The target is the translesion error-prone DNA polymerase V autoproteolytic subunit from Psychroserpens.

Target sequence: MSLKFLTPKNALEFYTPDTSDPLEVALAQTGISAGLPSPVNDYAESKISLDKTLVRNKDTTFYAKVSGQSMIGAGLDDGDLLVVDKSISPQNKQIAVCFLDGEFTVKRLKVTSEGVYLQPENPIYDPILVAESNNFQIWGIVTHVIKRM

Starting minibinder: SEDNLYDLMLFLYKYGFKRAYRLVRDLIDKLEDVEDEVVLEIYINRKKRKVKITGYLGDKEVERKKESKDYEEFVEDLEEILEEIIEEIVANQ

Co-folded model of the target and the binder:
Amino acid sequence: MSLKFLTPKNALEFYTPDTSDPLEVALAQTGISAGLPSPVNDYAESKISLDKTLVRNKDTTFYAKVSGQSMIGAGLDDGDLLVVDKSISPQNKQIAVCFLDGEFTVKRLKVTSEGVYLQPENPIYDPILVAESNNFQIWGIVTHVIKRM
Amino acid sequence: SEDNLYDLMLFLYKYGFKRAYRLVRDLIDKLEDVEDEVVLEIYINRKKRKVKITGYLGDKEVERKKESKDYEEFVEDLEEILEEIIEEIVANQ
């Protein structure tokens, strides 16, 4: 009998934010139209730190790097960086980082009268109904994705 | 609504109230047979270990509350209160 081992491809990589030296970058005060052109408004330069903007609480926020293709329908692609907050109370239909039987995974939470499903956002992957025999934890809620274009 | 009960199931599971999770899951199945809407108003403060649960079914209203000494007792008290309210709310159905 052989044991199935986790592969590096399916493992999430976790990082903690470093907010000790924030980098302030200019933020356009007026929205930039992605559709029809908009009238030019008054410009006022301000600055933003992405660490401070994305991280509400450094003790409960982590970055996770996506591996795999199960969430492409939700816009999460291999290599994307997720902002994950462990302090957020989970709600149905949220995207969560979960621990299931020795593996971390990212899935959409889908709750029914049968229980909690881990819903992929890719039709070639099957939903997983969490059973009482599973070692399951909702580790944190995905609040942002950072994509390299 | 059912979405609120689903969110409660996730909360209960995440924070270790697994018997309470099962009670709510099983309640949802029972609600298919109930003509009136069941509403649970739940206040949980895990830091202060306070719980207040109010259940409604039609004109029926039941409320229980407790402040617990420590977290182990809080888990037991929350689950007991929830079970008592569910039984009283649906017992006359």
């Amino acid at each position: 009998m052989s044991l199935k081992f986790l592969t590096p491809k399916n493992a999430l990589e976790f990082y903690t934010p470093d907010t000790s030296d924030p980098l302030e970058v200019a933020l356009a005060q007026t929205g930039i139209s992605a559709g029809l052109p908009s009238p030019v408004n008054d410009y006022a330069e301000s600055k933003i730190s992405l660490d401070k903007t994305l991280v509400r609480n450094k003790d409960t926020t982590f970055y996770a790097k996506v591996s795999g293709q199960s969430m492409i329908g939700a816009g999460l692609d291999d290599g994307d960086l997720l902002v994950v907050d462990k302090s957020i109370s989970p709600q149905n239909k949220q995207i969560a980082v979960c621990f299931l039987d020795g593996e971390f995974t990212v899935k959409r939470l889908k709750v029914t009268s049968e229980g909690v499903y881990l819903q992929p956002e890719n039709p070639i992957y099957d939903p997983i109904l969490v059973a009482e025999s599973n070692n399951f934890q909702i580790w944190g809620i995905v609040t942002h994705v950072i994509k390299r274009m | 609504s059912e979405d609120n009960l689903y969110d409660l199931m996730l909360f209960l599971y995440k924070y270790g109230f697994k018997r309470a999770y099962r009670l709510v899951r099983d309640l949802i199945d029972k609600l298919e047979d109930v003509e009136d809407e069941v509403v649970l108003e739940i206040y949980i403060n895990r830091k202060k270990r306070k719980v207040k649960i109010t259940g409604y079914l039609g004109d029926k209203e039941v409320e229980r509350k407790k402040e617990s000494k420590d977290y182990e007792e809080f888990v037991e008290d929350l689950e007991e209160i929830l079970e008592e309210i569910i039984e009283e709310i649906v017992a006359n159905q």

All structures here are computed, so every effect on binding is a prediction rather than a measurement.

## Mutant 1

The binder takes glutamate in place of Asp7, tryptophan in place of Tyr15 and leucine in place of Ile28; predicted classification: strongly affinity-reducing. In the first helix, Asp7 rests against target Gln91 and hydrogen-bonds to the backbone of target Asn92. Longer glutamate may misplace that bond, but the mutant has no reliable pose to inspect.

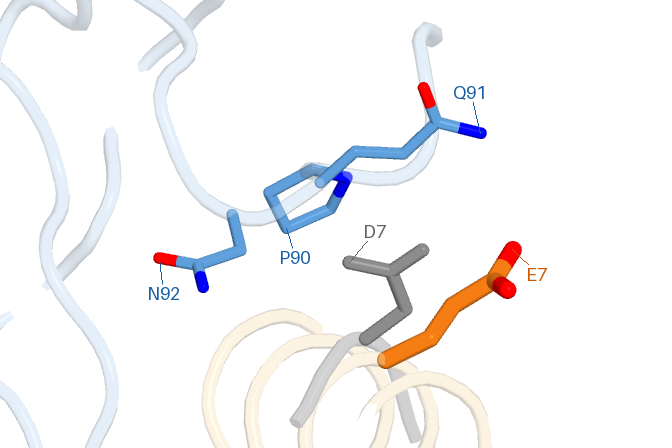
Glutamate (orange) in place of binder Asp7 (gray), with target Pro90, Gln91 and Asn92 in blue. These views use one predicted model apiece and draw its polar contacts as dashes; the text counts only contacts that most of the models share.

## Mutant 2

The binder bearing leucine in place of Tyr6, alanine in place of Asp7 and phenylalanine in place of both Tyr13 and Tyr15 is predicted to fall far below the starting design. Tyr6 normally covers target Asn92, Val111 and Thr112. Every edit removes a polar group, but the binding mode becomes uncertain and no single loss can be blamed.

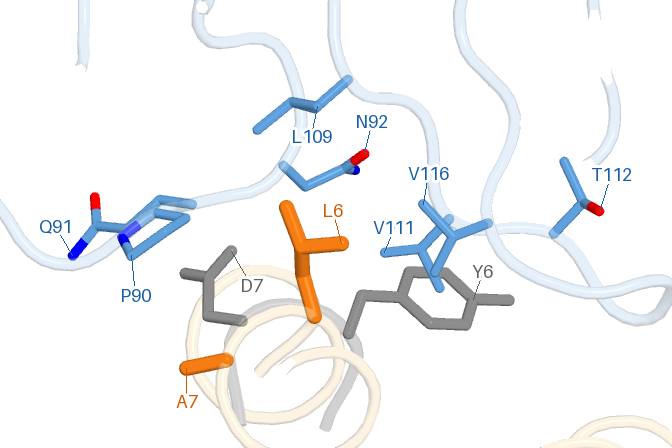
Leucine and alanine in place of binder Tyr6 and Asp7, near target Gln91, Asn92 and Val111.

## Mutant 3

With tryptophan in place of Tyr6, phenylalanine in place of Leu10 and glutamate in place of both Lys14 and Tyr15, predicted affinity is lower than at the start. Leu10 sits in a largely hydrophobic patch that includes target Pro90, Leu109, Val111 and Val116. Larger rings may crowd it, though no dependable complex emerges to show this.

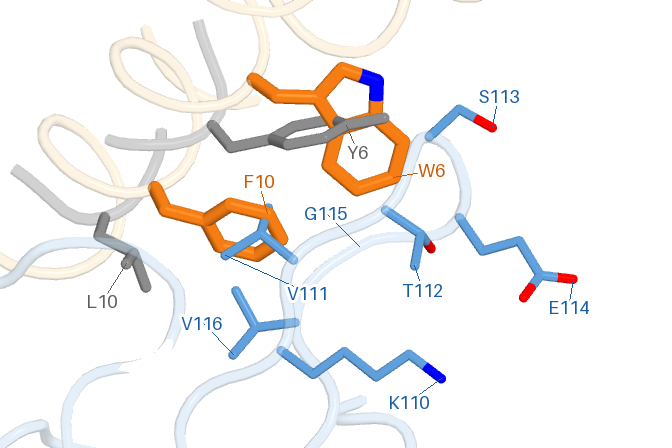
Phenylalanine and tryptophan in place of binder Leu10 and Tyr6, overlaid on the earlier pose near target Val111 and Val116.

## Mutant 4

Phenylalanine in place of Tyr13 and leucine in place of Arg22 together classify as affinity-reducing in the prediction. Tyr13 lies against target Phe136, while Arg22, in the second helix, only grazes target Glu132. The mutant's placement is unresolved, and these modest contacts do not clearly explain the loss.

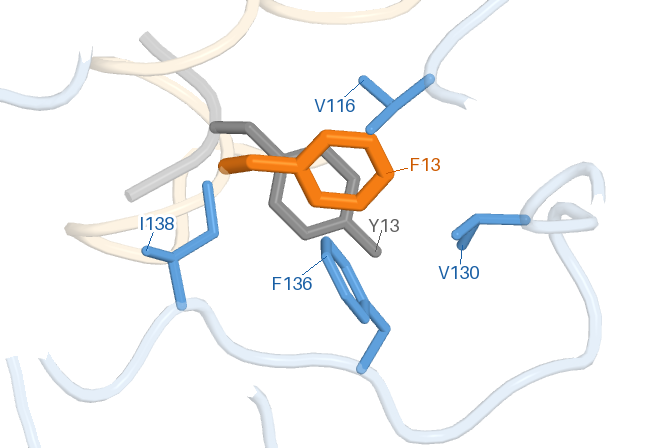
Phenylalanine in place of binder Tyr13, with target Val116, Val130 and Phe136.

## Mutant 5

The binder bearing leucine in place of Lys14 and histidine in place of Arg25 is predicted to underperform the starting design. Lys14 donates hydrogen bonds to the backbone of target Lys86 and Ile88, and Arg25 forms a salt bridge with target Glu132. Neither replacement is likely to preserve these interactions, which may explain why no clear pose emerges.

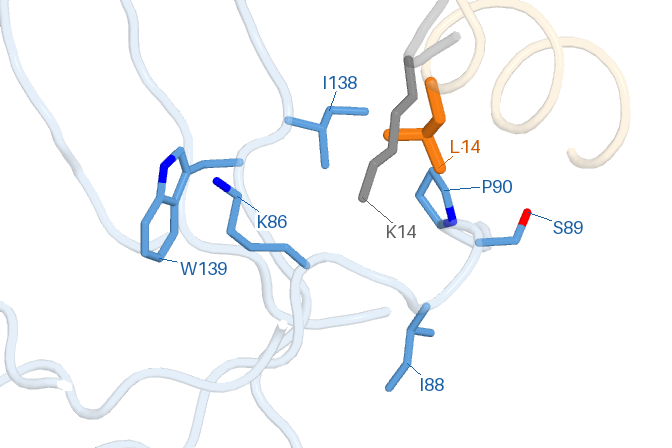
Leucine in place of binder Lys14, overlaid on the earlier pose near target Lys86, Ile88 and Pro90.

## Mutant 6

With leucine in place of Tyr13 and proline in place of Lys14, predicted affinity is far higher than at the start. Leu13 keeps the contact with target Phe136 and adds target Val116, Val130 and Glu132. Pro14 gives up lysine's hydrogen bonds and lies against target Phe136 and Ile138.

Elsewhere, binder Lys18 gains a hydrogen bond to the backbone of target Glu132, and binder Tyr21 shifts its packing from target Val116 to Glu132. Binder Tyr6 and Leu10 lose touch with target Asn92 and Ile138, respectively. Compact nonpolar side chains seem to seat the helix better on the target's hydrophobic strands, although neither edit is tested alone. Both carry forward.

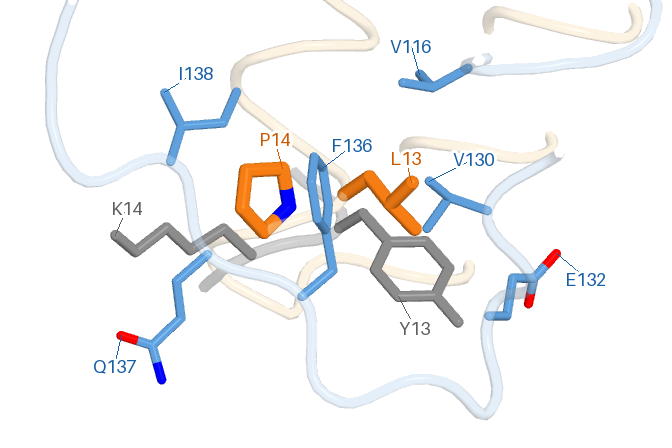
Proline and leucine in place of binder Lys14 and Tyr13, with the old binder overlaid on the new pose near target Val130, Phe136 and Ile138.

## Mutant 7

The edits are asparagine in place of Asp7 and lysine in place of both Asp29 and Glu67; predicted classification: affinity-enhancing. Asn7 keeps the contact with target Gln91 and the backbone hydrogen bond to target Asn92. Lys29 settles against target Ser113, which Asp29 only brushes in mutant 6, while position 67 has no lasting contact either way. The added packing or the reduced negative charge may help. All three edits join the best design so far.

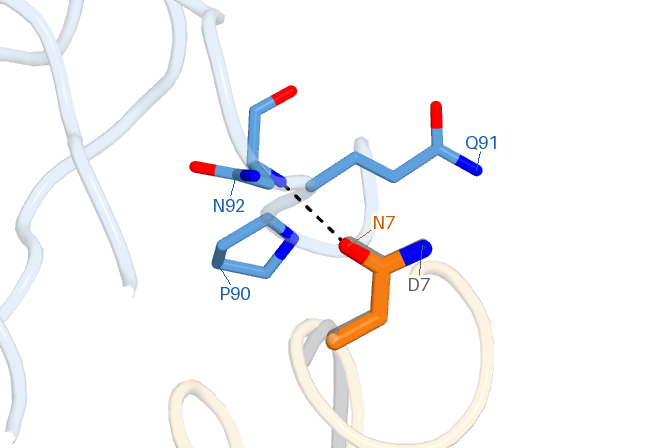
Asparagine in place of binder Asp7, beside target Pro90, Gln91 and Asn92.

## Mutant 8

The binder bearing phenylalanine in place of both Leu13 and Pro14, lysine in place of Arg25 and aspartate in place of Lys29 is predicted to greatly underperform the best design so far. Phe13 keeps leucine's partners, Phe14 moves from target Phe136 to Pro90 and Ile138, and Lys25 meets target Glu114. Asp29 nearly loses target Ser113.

Binder Met9 and Lys18 also lose their packing against target Gly115 and Glu132, and binder Tyr21 loses a hydrogen bond to the backbone of target Val116. The two rings may wedge neighboring residues away from the target.

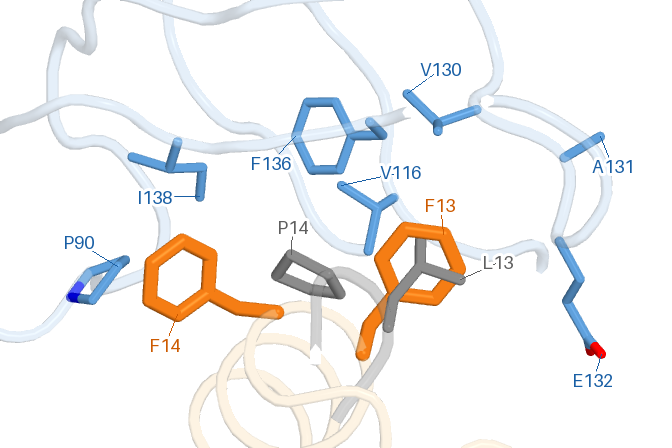
Phenylalanine in place of binder Leu13 and Pro14, among target Pro90, Val130, Phe136 and Ile138.

## Mutant 9

With threonine in place of Asn7, valine in place of Pro14, arginine in place of Lys18 and histidine in place of Arg25, computed affinity is far lower. Asn7 and Lys18 supply hydrogen bonds to the target backbone at Asn92 and Glu132. Altering their reach could break both, but the mutant cannot be placed reliably.

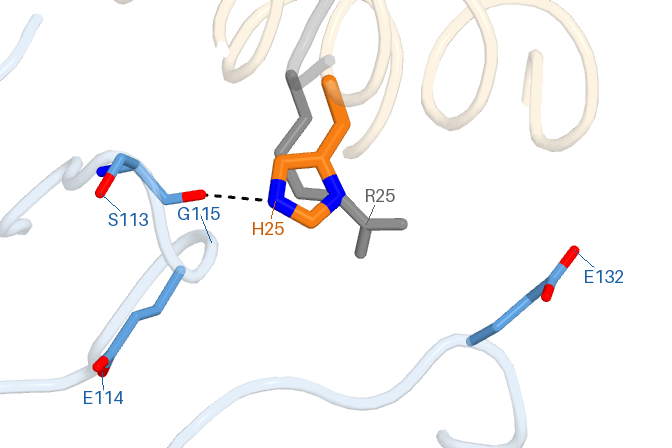
Histidine in place of binder Arg25, near target Ser113, Glu114 and Glu132.

## Mutant 10

Leucine in place of Asn7 and asparagine in place of Lys29 are classed by the prediction as strongly affinity-reducing. Leucine's side chain cannot hydrogen-bond to target Asn92, and the shorter Asn29 may fall short of target Ser113. Without a trustworthy pose, either remains a possible cause.

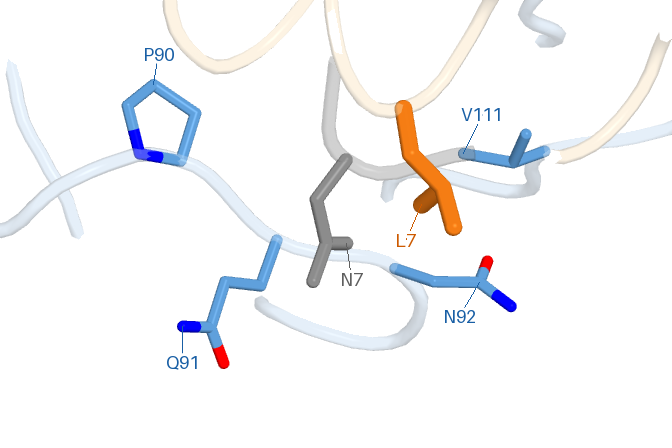
Leucine in place of binder Asn7, with target Gln91, Asn92 and Val111.

## Mutant 11

The binder bearing phenylalanine in place of Leu10, arginine in place of Leu13 and lysine in place of Arg22 is expected to trail the best design so far by a wide margin. Both leucines occupy hydrophobic surface, and Arg22 by now forms a salt bridge with target Glu132. The mutant's orientation is uncertain, but added bulk and charge plausibly suit the leucine sites poorly.

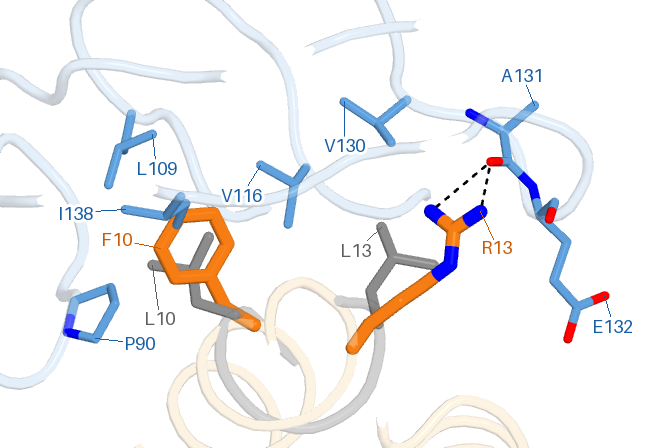
Phenylalanine and arginine in place of binder Leu10 and Leu13, near target Leu109, Val116 and Val130.

## Mutant 12

With valine in place of Ile28, isoleucine in place of Val34, leucine in place of Ile42 and valine in place of Thr54, predicted affinity is higher than for the best design so far. Val28 touches target Ser113 as isoleucine does, and binder Tyr6 regains target Asn92. The other edits lie in a loop and two strands, without persistent target contacts. The interface explains little, so the gain may come from the binder's internal packing. All four edits carry forward.

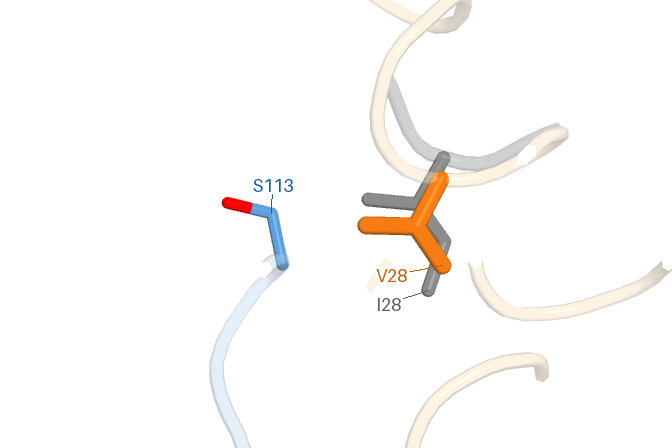
Valine in place of binder Ile28, beside target Ser113.

## Mutant 13

The binder takes leucine in place of Tyr6, phenylalanine in place of Leu10, valine in place of Leu13 and lysine in place of Arg22; predicted classification: strongly affinity-reducing. The first three positions span the target from Asn92 and Val111 to Phe136. They remain hydrophobic, yet no convincing complex forms, suggesting that shape matters too.

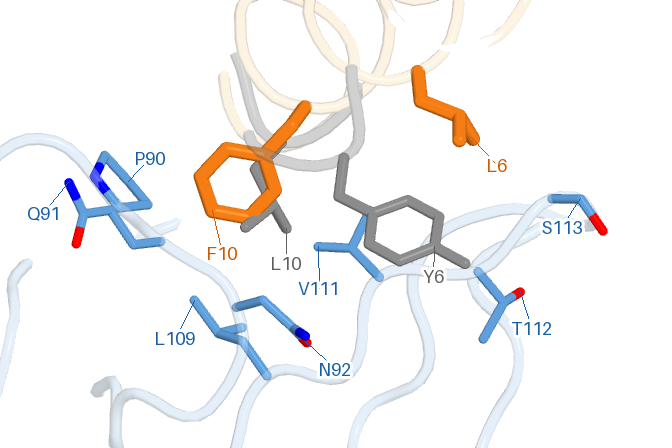
Phenylalanine and leucine in place of binder Leu10 and Tyr6, near target Asn92, Leu109 and Val111.

## Mutant 14

The binder bearing tryptophan in place of Tyr6, isoleucine in place of Leu10, leucine in place of Pro14 and isoleucine in place of Arg25 is predicted to perform far worse than the best design so far. Trp6 keeps only target Val111, and Ile10 loses target Pro90 and Val116. Leu14 adds target Pro90, Gln137 and Ile138, while position 25 stays marginal. The extra contacts at position 14 apparently cannot offset thinner packing earlier in the helix.

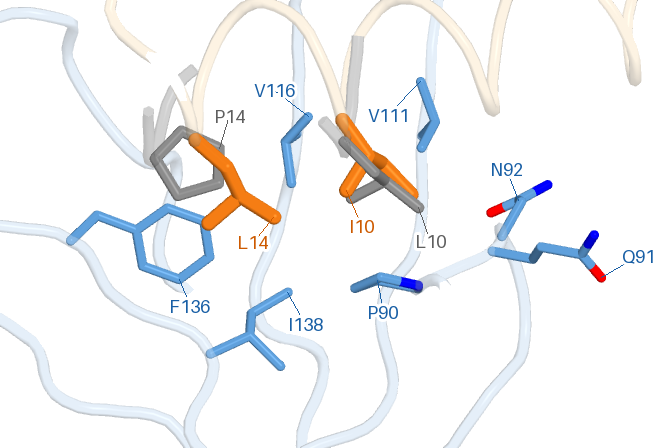
Isoleucine and leucine in place of binder Leu10 and Pro14, among target Pro90, Val111, Val116 and Phe136.

## Mutant 15

With arginine in place of Leu10 and tryptophan in place of Leu13, modeled affinity is far lower. The two leucines share target Val116 and cover its nonpolar neighbors. A buried charge and an oversized ring are likely liabilities there, although the mutant's own contacts cannot be determined.

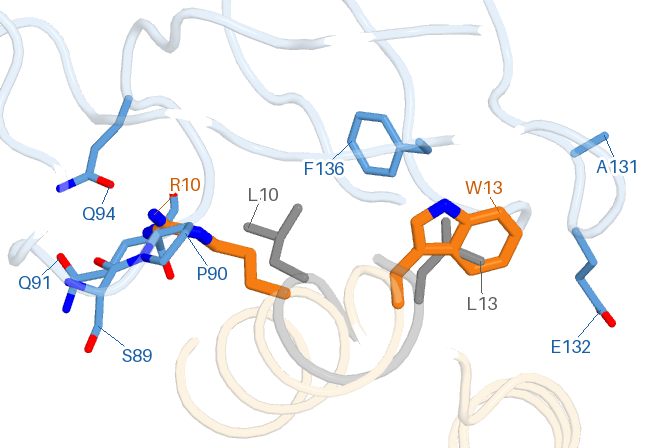
Arginine and tryptophan in place of binder Leu10 and Leu13, overlaid on the earlier pose near target Pro90, Glu132 and Phe136.

## Mutant 16

The edits are leucine in place of Tyr6, tyrosine in place of Leu13 and lysine in place of Pro14; predicted classification: strongly affinity-reducing. Leu6 loses target Asn92, Tyr13 retains only target Phe136, and Lys14 recovers its backbone bonds to target Lys86 and Ile88. Binder Glu32 gains a hydrogen bond to target Ser113, but binder Lys18 and Tyr21 lose theirs to target Glu132 and Val116. This largely reverses mutant 6 and suggests that the leucine and proline pair also helps position the second helix.

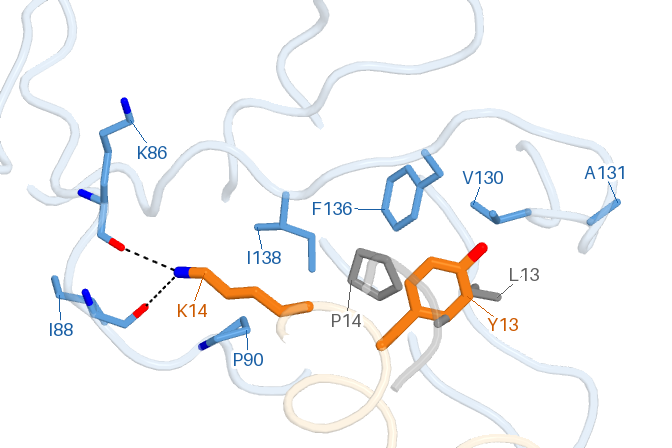
Tyrosine and lysine in place of binder Leu13 and Pro14, with target Lys86, Ile88 and Phe136.

## Mutant 17

The binder bearing histidine in place of Asn7, Leu10 and Arg25 is predicted to fall far behind the best design so far. Its docking is ill-defined. A polar ring probably replaces Leu10 poorly against target Leu109 and Val111, and His7 may miss the bond to target Asn92.

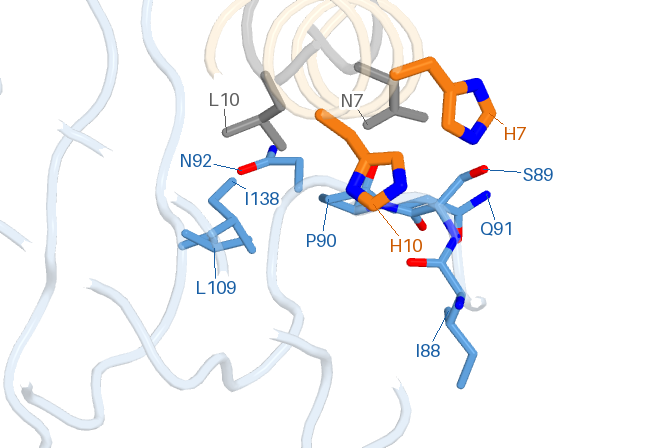
Histidine in place of binder Leu10 and Asn7, overlaid on the earlier pose near target Pro90, Asn92 and Leu109.

## Mutant 18

With serine in place of both Asn7 and Met9, alanine in place of Pro14 and glutamate in place of Arg25, expected affinity is far lower. The smaller side chains may give up contacts with target Asn92, Val111 and Phe136, and Glu25 could repel target Glu114 and Glu132. No settled pose is available to distinguish these explanations.

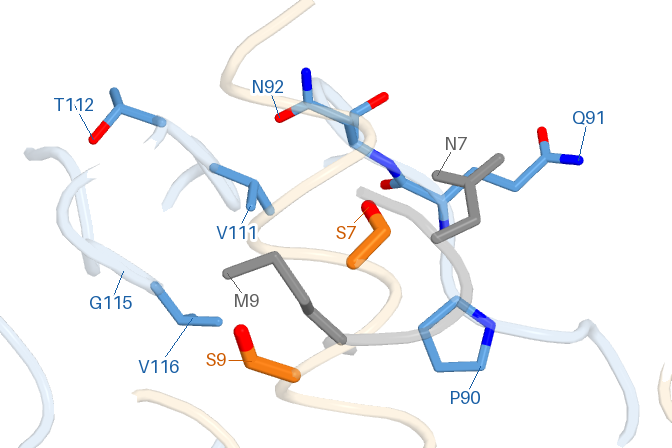
Serine in place of binder Asn7 and Met9, overlaid on the earlier pose near target Asn92, Val111 and Gly115.

## Final design and target preferences

Mutant 12 is the best overall, with a confidently modeled interface and predicted binding far better than at the start. It combines Leu13 and Pro14 from mutant 6, Asn7, Lys29 and Lys67 from mutant 7, and its own Val28, Ile34, Leu42 and Val54.

Final sequence: SEDNLYNLMLFLLPYGFKRAYRLVRDLVKKLEDIEDEVVLELYINRKKRKVKIVGYLGDKEVERKKKSKDYEEFVEDLEEILEEIIEEIVANQ

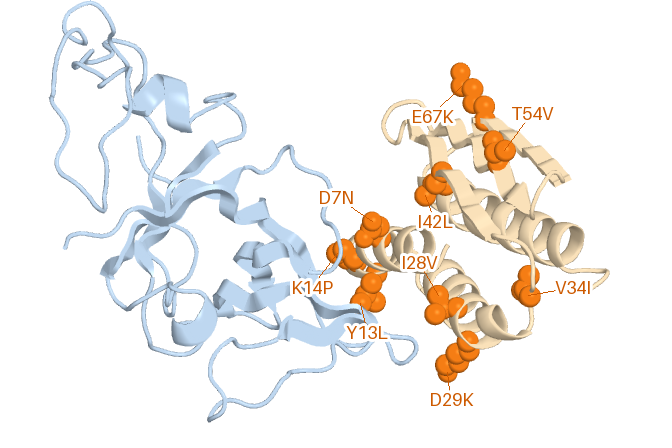
The final complex, with the target pale blue, the binder pale orange and side chains that differ from the start as orange spheres.

The predictions favor a first helix with a closely fitted nonpolar face. Binder Leu10 covers target Pro90, Leu109, Val111 and Val116, binder Leu13 reaches target Val116, Val130 and Phe136, and compact Pro14 also meets target Phe136. Binder Tyr6 and Met9 extend this face around target Val111. At position 7, they favor a short polar side chain, asparagine in the best design, that can bond to the backbone of target Asn92.

On the second helix, the favored arrangement is more polar. Binder Lys18 and Tyr21 hydrogen-bond to the backbone of target Glu132 and Val116, binder Arg22 pairs with the charge of target Glu132, and binder Val28 and Lys29 rest against target Ser113.

The predictions disfavor aromatic, charged or beta-branched replacements for the two leucines, leucine or tryptophan at position 6, and the tested alternatives to Pro14, even those that add contacts. Every mutant combines several edits, so these preferences are better supported as combinations than as rules for single positions.